The starting design was a nanobody that laid CDR1, CDR2 and nearby framework against a helical face of the divalent-cation tolerance protein CutA from Sphingomonas, while CDR3 reached across to the adjoining loops and strands. All structures and binding changes described here were computed, and none was checked by measurement.

Target sequence: MIALVQVTFPDRETAERIGRAAVEARLAACCNLLGQCRSIYRWRNEVETADEVVAQFKTSSIRARRLVEHLTALHPYELPAIETWEAAAAPAVEEWVALETS

Starting nanobody: EVQLVESGGGVVQPGGSLRLSCAASGFAIRSYLVYWYRQAAGIERELIASINTRGITFYVDSVKGRFTISRDNSENTMYLQMNSLRAEDTGLYYCAAEKQRRSPSDTDNDFYWGQGTLVTVSS

Computed backbone of the complex, before any changes:
Amino acid sequence: MIALVQVTFPDRETAERIGRAAVEARLAACCNLLGQCRSIYRWRNEVETADEVVAQFKTSSIRARRLVEHLTALHPYELPAIETWEAAAAPAVEEWVALETS
Amino acid sequence: EVQLVESGGGVVQPGGSLRLSCAASGFAIRSYLVYWYRQAAGIERELIASINTRGITFYVDSVKGRFTISRDNSENTMYLQMNSLRAEDTGLYYCAAEKQRRSPSDTDNDFYWGQGTLVTVSS
Repeated sequence: MIALVQVTFPDRETAERIGRAAVEARLAACCNLLGQCRSIYRWRNEVETADEVVAQFKTSSIRARRLVEHLTALHPYELPAIETWEAAAAPAVEEWVALETS
Repeated sequence: EVQLVESGGGVVQPGGSLRLSCAASGFAIRSYLVYWYRQAAGIERELIASINTRGITFYVDSVKGRFTISRDNSENTMYLQMNSLRAEDTGLYYCAAEKQRRSPSDTDNDFYWGQGTLVTVSS
């Protein structure tokens, strides 16, 4: 099993900076920038839209909590949406993720 | 003019302590996330500590327990207390500040870097 962590950012530059820091710190094996999305959300009783960049991290179950701490502390949003789940992966991928997050 | 100015770097023996300061001018740090980065020779700068607008901190494993980030919004200054310094802590230390966004529709993208202050840990 590996852990997947997904988060949206205001732009690619922010996503790349925070994602790079996580990989360099061995909090994640990789950060995939999945692309731009158009977010529709309710904020202070109004429905708003904005463009965001979706990032998905692959990490080990052991490091997942530390990765979420990193994302929470560095994220420029007042309330960033950070979601975590576990996924089965090919054995070679599980080994690689475990190695790069050790 | 917007500036971040680091100070407090210097030469220190292993096991010693230093306190870095980063004074902000031209903006108020209260609504900014605050970071310390470190750059060793030949390596890209790395994030080592952060503190957000609510006081939530993060430290990379190599400094956790030894370094403390803090902010003083009334003095418009941020700090890094570095204890139990090691040779591998040698490098150029940068502060940075990033504007908090209230929602995804907030387009304020201010991000400022300081000039860096050198820390050398050697006997």

With each chain numbered sequentially, the binder's Leu33, Tyr35, Leu47, Ser50 and Phe58 surrounded target Leu74. Binder Asp61 formed salt bridges with target Arg63 and Arg66, as did binder Glu98 with target Arg17. Each variant was built on and compared with the reference, the best design up to that point.

With F58N/S103L, predicted affinity fell. Binder Phe58 had covered target Leu27, Arg66, Glu69, His70 and Leu74, whereas asparagine only hydrogen-bonded to His70 and touched Ala73. Binder Leu103 still met target Trp43 but lacked serine's hydrogen bond to Glu48. Either loss could have been responsible.

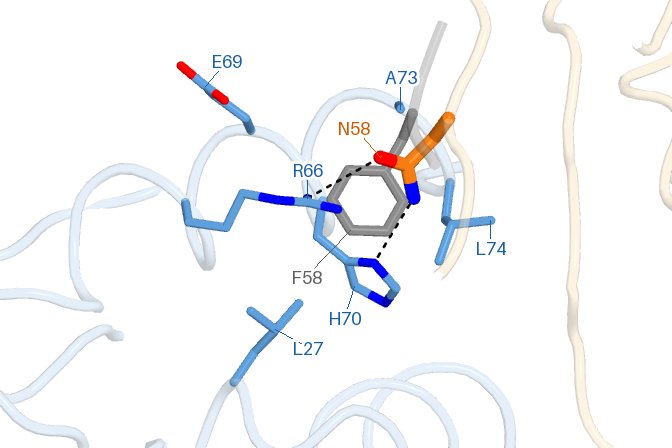
F58N beside target Leu27, His70 and Leu74, with the old side chain gray, the new one orange and target residues blue. Here and below, any dashes link polar atoms that lie close in one sampled model; the text goes by what most predictions agree on, which may be fewer bonds.

L33I/S103D ranked far lower. No reliable pose emerged, so any explanation is tentative, but aspartate would put a negative charge beside target Glu48, where binder Ser103 had offered a hydroxyl.

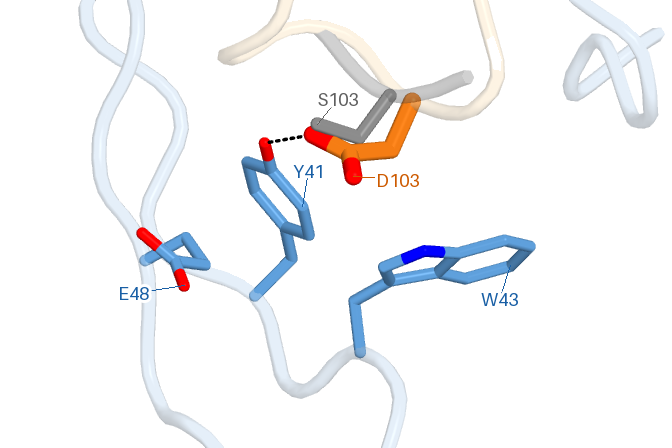
S103D with target Tyr41, Trp43 and Glu48.

Y35F/R101Y was predicted to impair binding. Without a hydroxyl, binder Phe35 could not hydrogen-bond to the backbone of target Leu74. Binder Tyr101 preserved the main-chain bonds to target Pro76 and Glu78 but gave up arginine's salt bridge to Asp11. Both replacements thus removed a polar interaction.

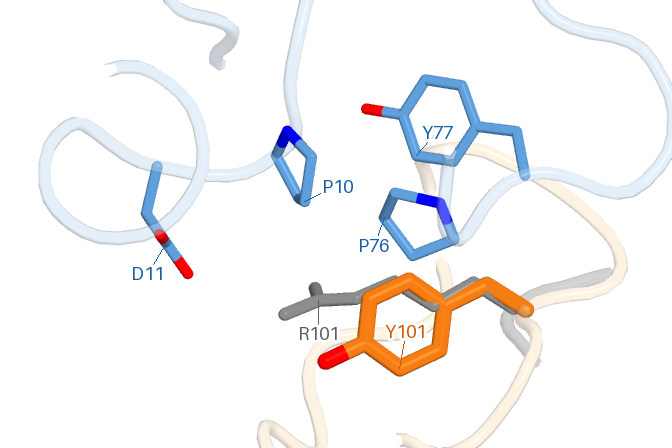
R101Y among target Pro10, Asp11, Pro76 and Tyr77.

L33V/I56L came out behind in the prediction. The shorter binder Val33 only grazed target Leu74 and Pro76, and binder Phe58 also lost touch with Leu74. Binder Leu56 reached target Thr72, apparently too little to repay the looser packing.

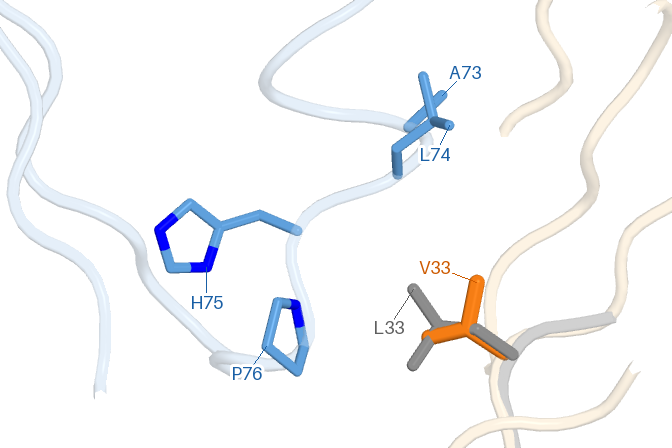
L33V near target Leu74 and Pro76.

For I56Q/E98D, computed binding went up, making this the reference. Binder Gln56 settled against target Ala73, which isoleucine had hardly reached, and binder Asp98 held the salt bridge to target Arg17 while leaving Pro76. A shorter acid may hold that bridge with less flexibility to lose, but other contacts disappeared too, and neither replacement was tested alone.

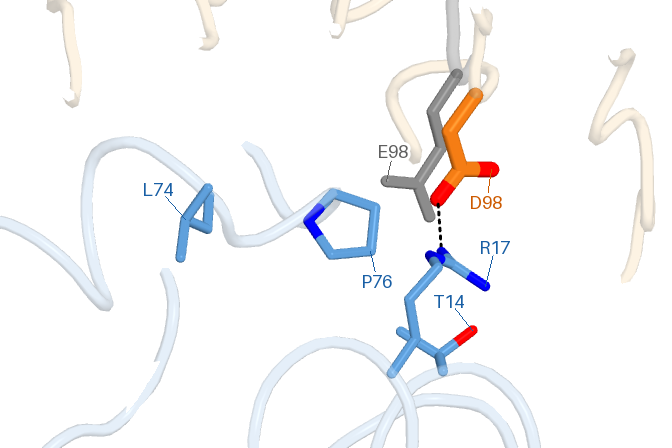
E98D with target Arg17 and Pro76.

Y35H/F58Y sent predicted affinity down sharply. Binder His35 lost both the backbone hydrogen bond and the packing that tyrosine had made with target Leu74. Binder Tyr58 touched the same residues as phenylalanine, leaving position 35 the likelier cause.

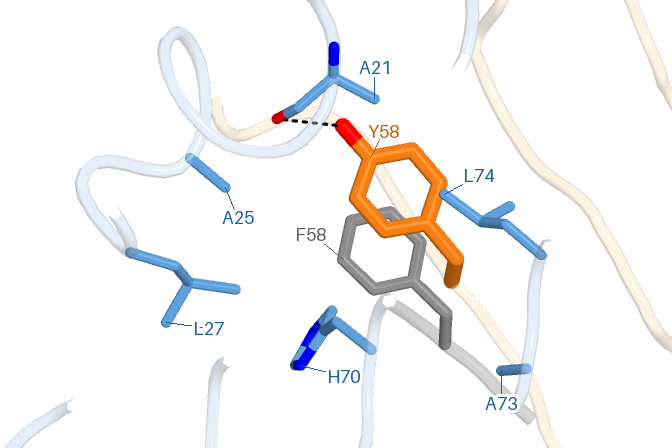
F58Y beside target Leu27, His70 and Leu74.

Y35S/Q100I/N109S ranked lower. Binder Ile100 lay more closely against target Pro76 and Glu78, but neither new serine made steady contact, and binder Leu33 slipped off Pro76. Removing tyrosine's hold on target Leu74 may have outweighed the gain in this setting.

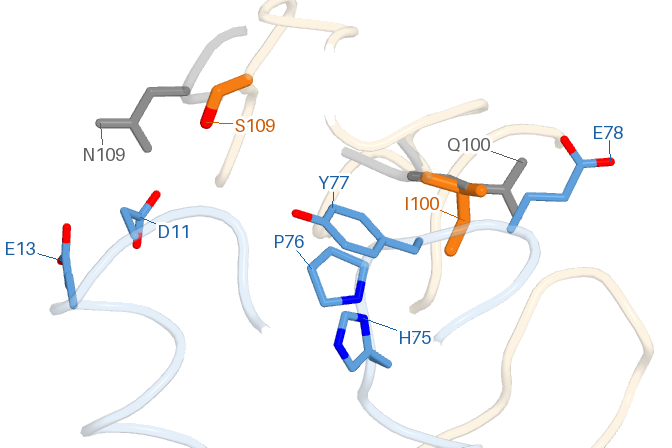
Q100I/N109S with target Asp11, Pro76 and Glu78.

L33V/Y35S came out ahead in the prediction and became the reference, although each replacement had appeared in a losing variant. Binder Val33 kept target Leu74 but not Pro76, and binder Ser35 only brushed Leu74. Meanwhile CDR2 rearranged: its Asn52 gained a hydrogen bond to the backbone of target Thr72, its Phe58 exchanged target Leu74 for Leu27 and Arg66, and its Gln56 eased off target Ala73. Shrinking both neighbours together plausibly let the nanobody seat itself differently.

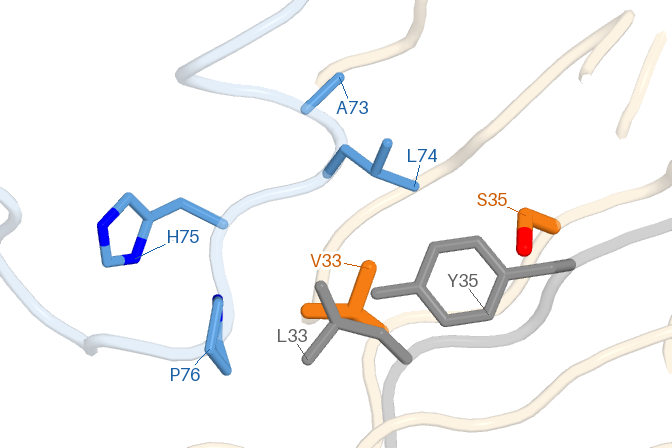
L33V/Y35S facing target Ala73 through Pro76.

Q100G/S105R/F111P was predicted to impair binding severely. Binder Arg105 made a salt bridge with target Glu48 but lost serine's hydrogen bonds to Tyr41. Binder Gly100 no longer rested on target Glu78, and binder Pro111 scarcely reached target Arg17. Glycine and proline may also have disturbed the shape of CDR3.

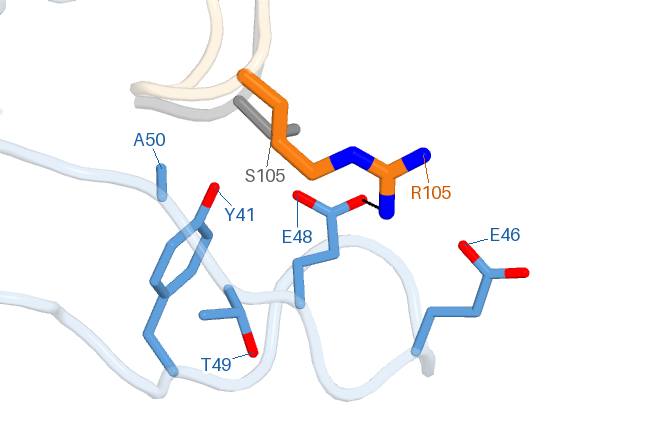
S105R with target Tyr41 and Glu48.

With D98T/R102G/F111Y, computed binding dropped steeply, and the complex could not be modelled with confidence. Threonine cannot reproduce binder Asp98's salt bridge to target Arg17, and glycine could loosen the loop, though these are inferences from chemistry alone.

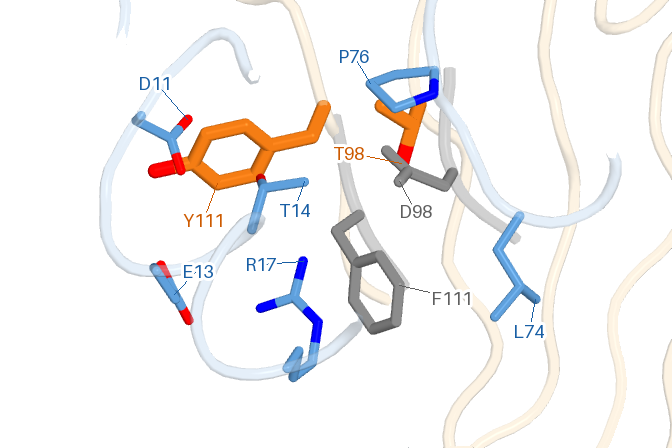
D98T/F111Y around target Arg17 and Pro76.

V33L/R101H ranked far lower. Binder His101 retained the main-chain bonds but not the salt bridge to target Asp11. Binder Leu33 still touched target Leu74, yet binder Asn52 let go of target Thr72 and Ala73, as might happen if the larger side chain undid the new seating.

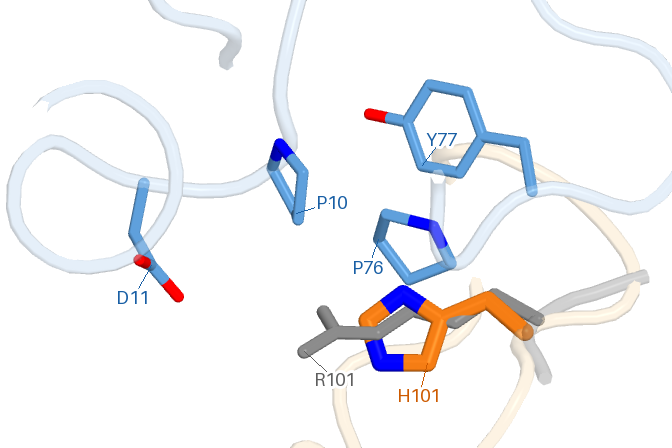
R101H among target Pro10, Asp11, Pro76 and Tyr77.

I51V/N52M/N109Q finished far behind in the prediction, without a trustworthy pose. Binder Ile51 and Asn109 had been marginal to the interface, so suspicion fell on Met52, whose side chain cannot replace asparagine's hydrogen bond to the backbone of target Thr72.

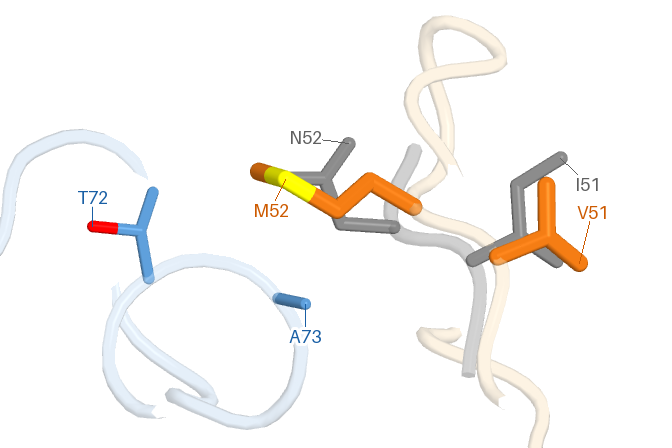
I51V/N52M beside target Thr72 and Ala73.

With S31N/Q100I/N109S, predicted affinity rose, and the variant became the reference. Binder Gln100 had leaned only on target Glu78, whereas isoleucine spanned Pro76, Tyr77 and Glu78. Binder Ser50 also gained a hydrogen bond to the backbone of target Ala73. Binder Asn31 and Ser109 made no lasting contact, so Ile100 was the most plausible contributor, though it was not isolated. Earlier, Y35S beside Leu33 may have masked its benefit.

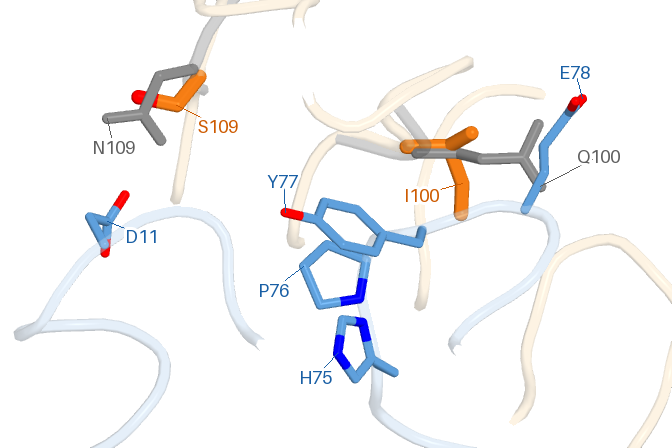
Q100I/N109S with target Asp11, Pro76, Tyr77 and Glu78.

Q56L/D98L lowered computed binding. Binder Leu98 stayed against target Pro76 but could not pair with Arg17. Binder Leu56 contacted target Thr72 and Ala73, while binder Ser50 and Asn52 lost their hydrogen bonds to that stretch of backbone. Nonpolar contact seemed a poor substitute for these polar interactions.

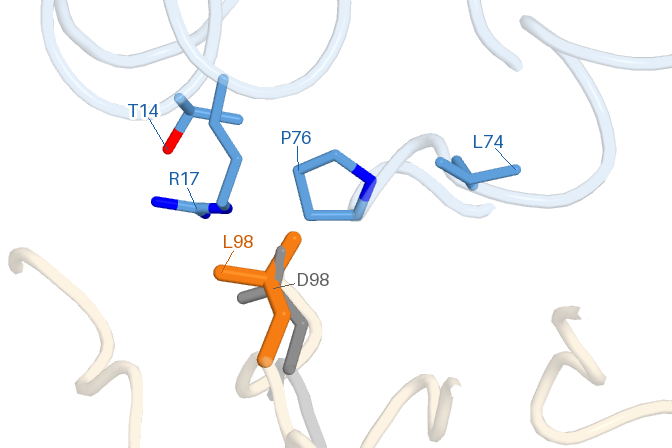
D98L near target Arg17 and Pro76.

Y59R/R101K left predicted affinity about the same, and the reference stood. Binder residue 59 bonded to target Arg66 through its main chain, which survived the replacement. Binder Lys101 kept arginine's packing and backbone bonds without the salt bridge to target Asp11. That suggested a long, positive side chain mattered more than the bridge itself.

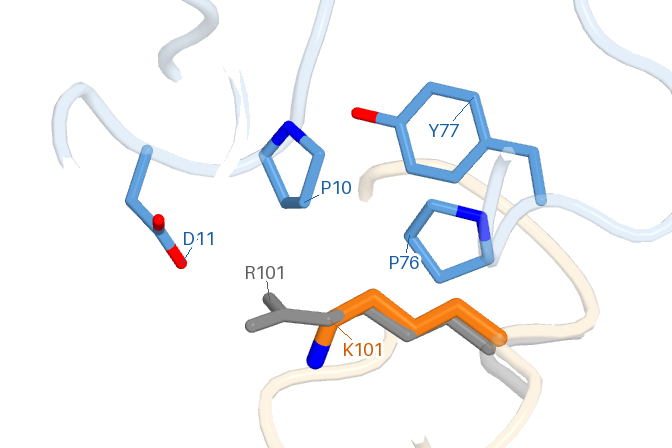
R101K among target Pro10, Asp11, Pro76 and Tyr77.

F58Y/D98E ranked lower. Both binder residues kept the same target partners, so the contacts did not explain the result. It did agree with the earlier variants in which Asp98 accompanied a gain and Tyr58 a loss.

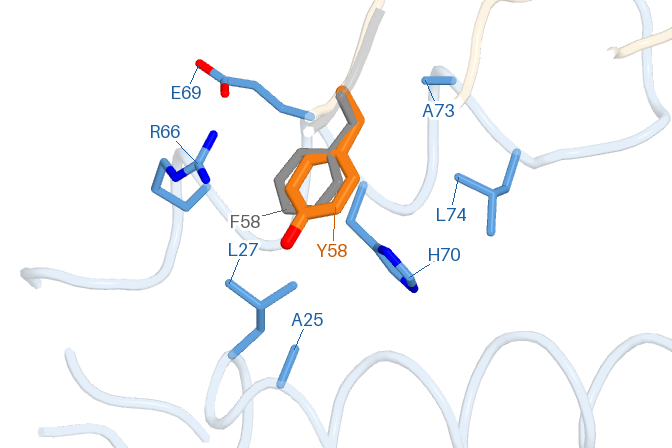
F58Y beside target Leu27, Arg66, Glu69 and His70.

S35V/S103I was predicted to impair binding greatly. Binder Val35 pressed closer to target Leu74, but binder Ser50 lost its bond to target Ala73. Binder Ile103, like leucine before it, kept target Trp43 and forfeited the hydrogen bond to Glu48, again hinting that serine's hydroxyl mattered.

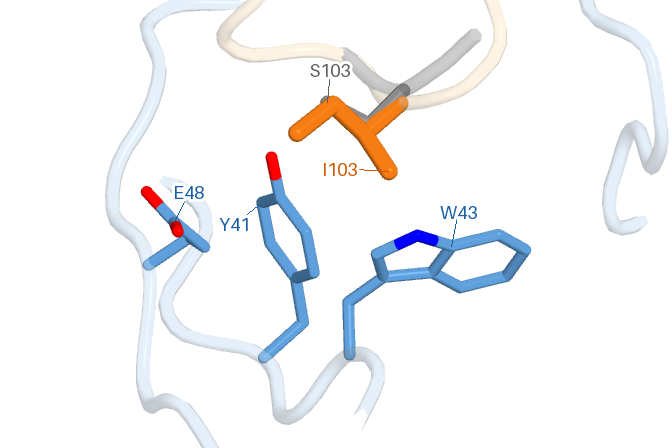
S103I with target Tyr41, Trp43 and Glu48.

For N52Y/P104K, predicted affinity fell a long way, and no dependable pose was found. Binder Pro104 had nestled against target Tyr41, Glu52 and Tyr77, where a flexible lysine would probably fit less well. Binder Tyr52 may also have been too bulky to bond to target Thr72.

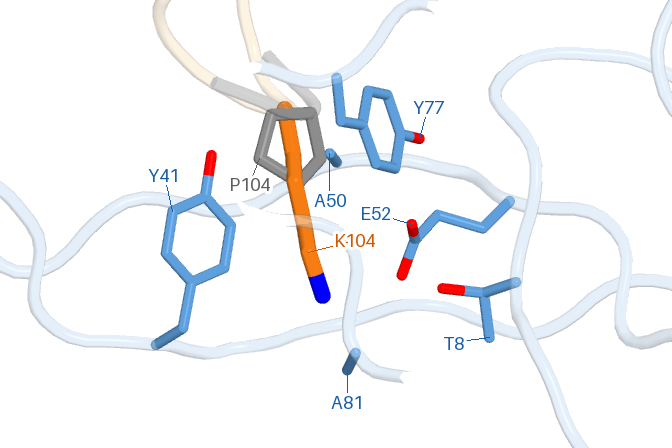
P104K among target Tyr41, Glu52 and Tyr77.

The best design overall carried S31N/L33V/Y35S/I56Q/E98D/Q100I/N109S. It ranked far higher than the start in predicted binding, with a confidently modelled interface.

Final nanobody: EVQLVESGGGVVQPGGSLRLSCAASGFAIRNYVVSWYRQAAGIERELIASINTRGQTFYVDSVKGRFTISRDNSENTMYLQMNSLRAEDTGLYYCAADKIRRSPSDTDSDFYWGQGTLVTVSS

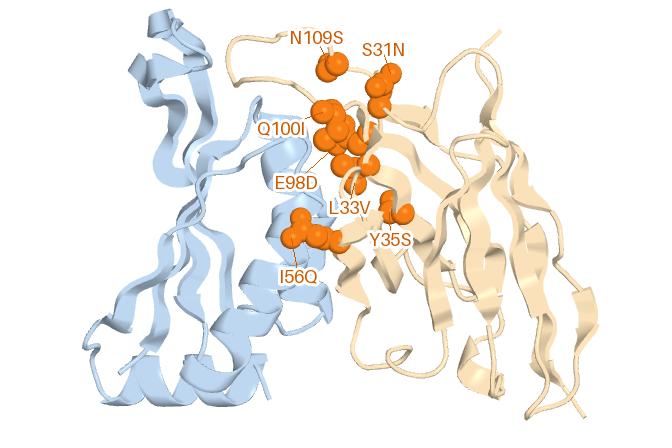
The final complex, with the target pale blue, the binder pale orange and side chains that differ from the start as orange spheres.

On the target's helical face, the predictions favored small binder residues at 33 and 35 together, valine and serine, beside target Leu74. They also favored Phe58 against target Leu27 and His70, and compact hydrogen-bond donors at binder 50 and 52 for the backbone of target Ala73 and Thr72. The target's arginines were met by acids, with binder Asp98 at Arg17 and the never-varied Asp61 at Arg63 and Arg66.

Further along CDR3, the favored pattern was Ile100 over target Pro76 to Glu78, arginine or lysine at 101 with its backbone bonded to that loop, and Ser103, Pro104 and Ser105 against target Tyr41, Trp43 and Glu48. The predictions argued against removing the acid at binder 98, putting tyrosine at 58 or a ring at 101, enlarging 52, 103 or 105, and introducing glycine into CDR3. Because replacements always came in groups, these preferences remain inferences, and positions 33 and 35 in particular are best judged as a pair.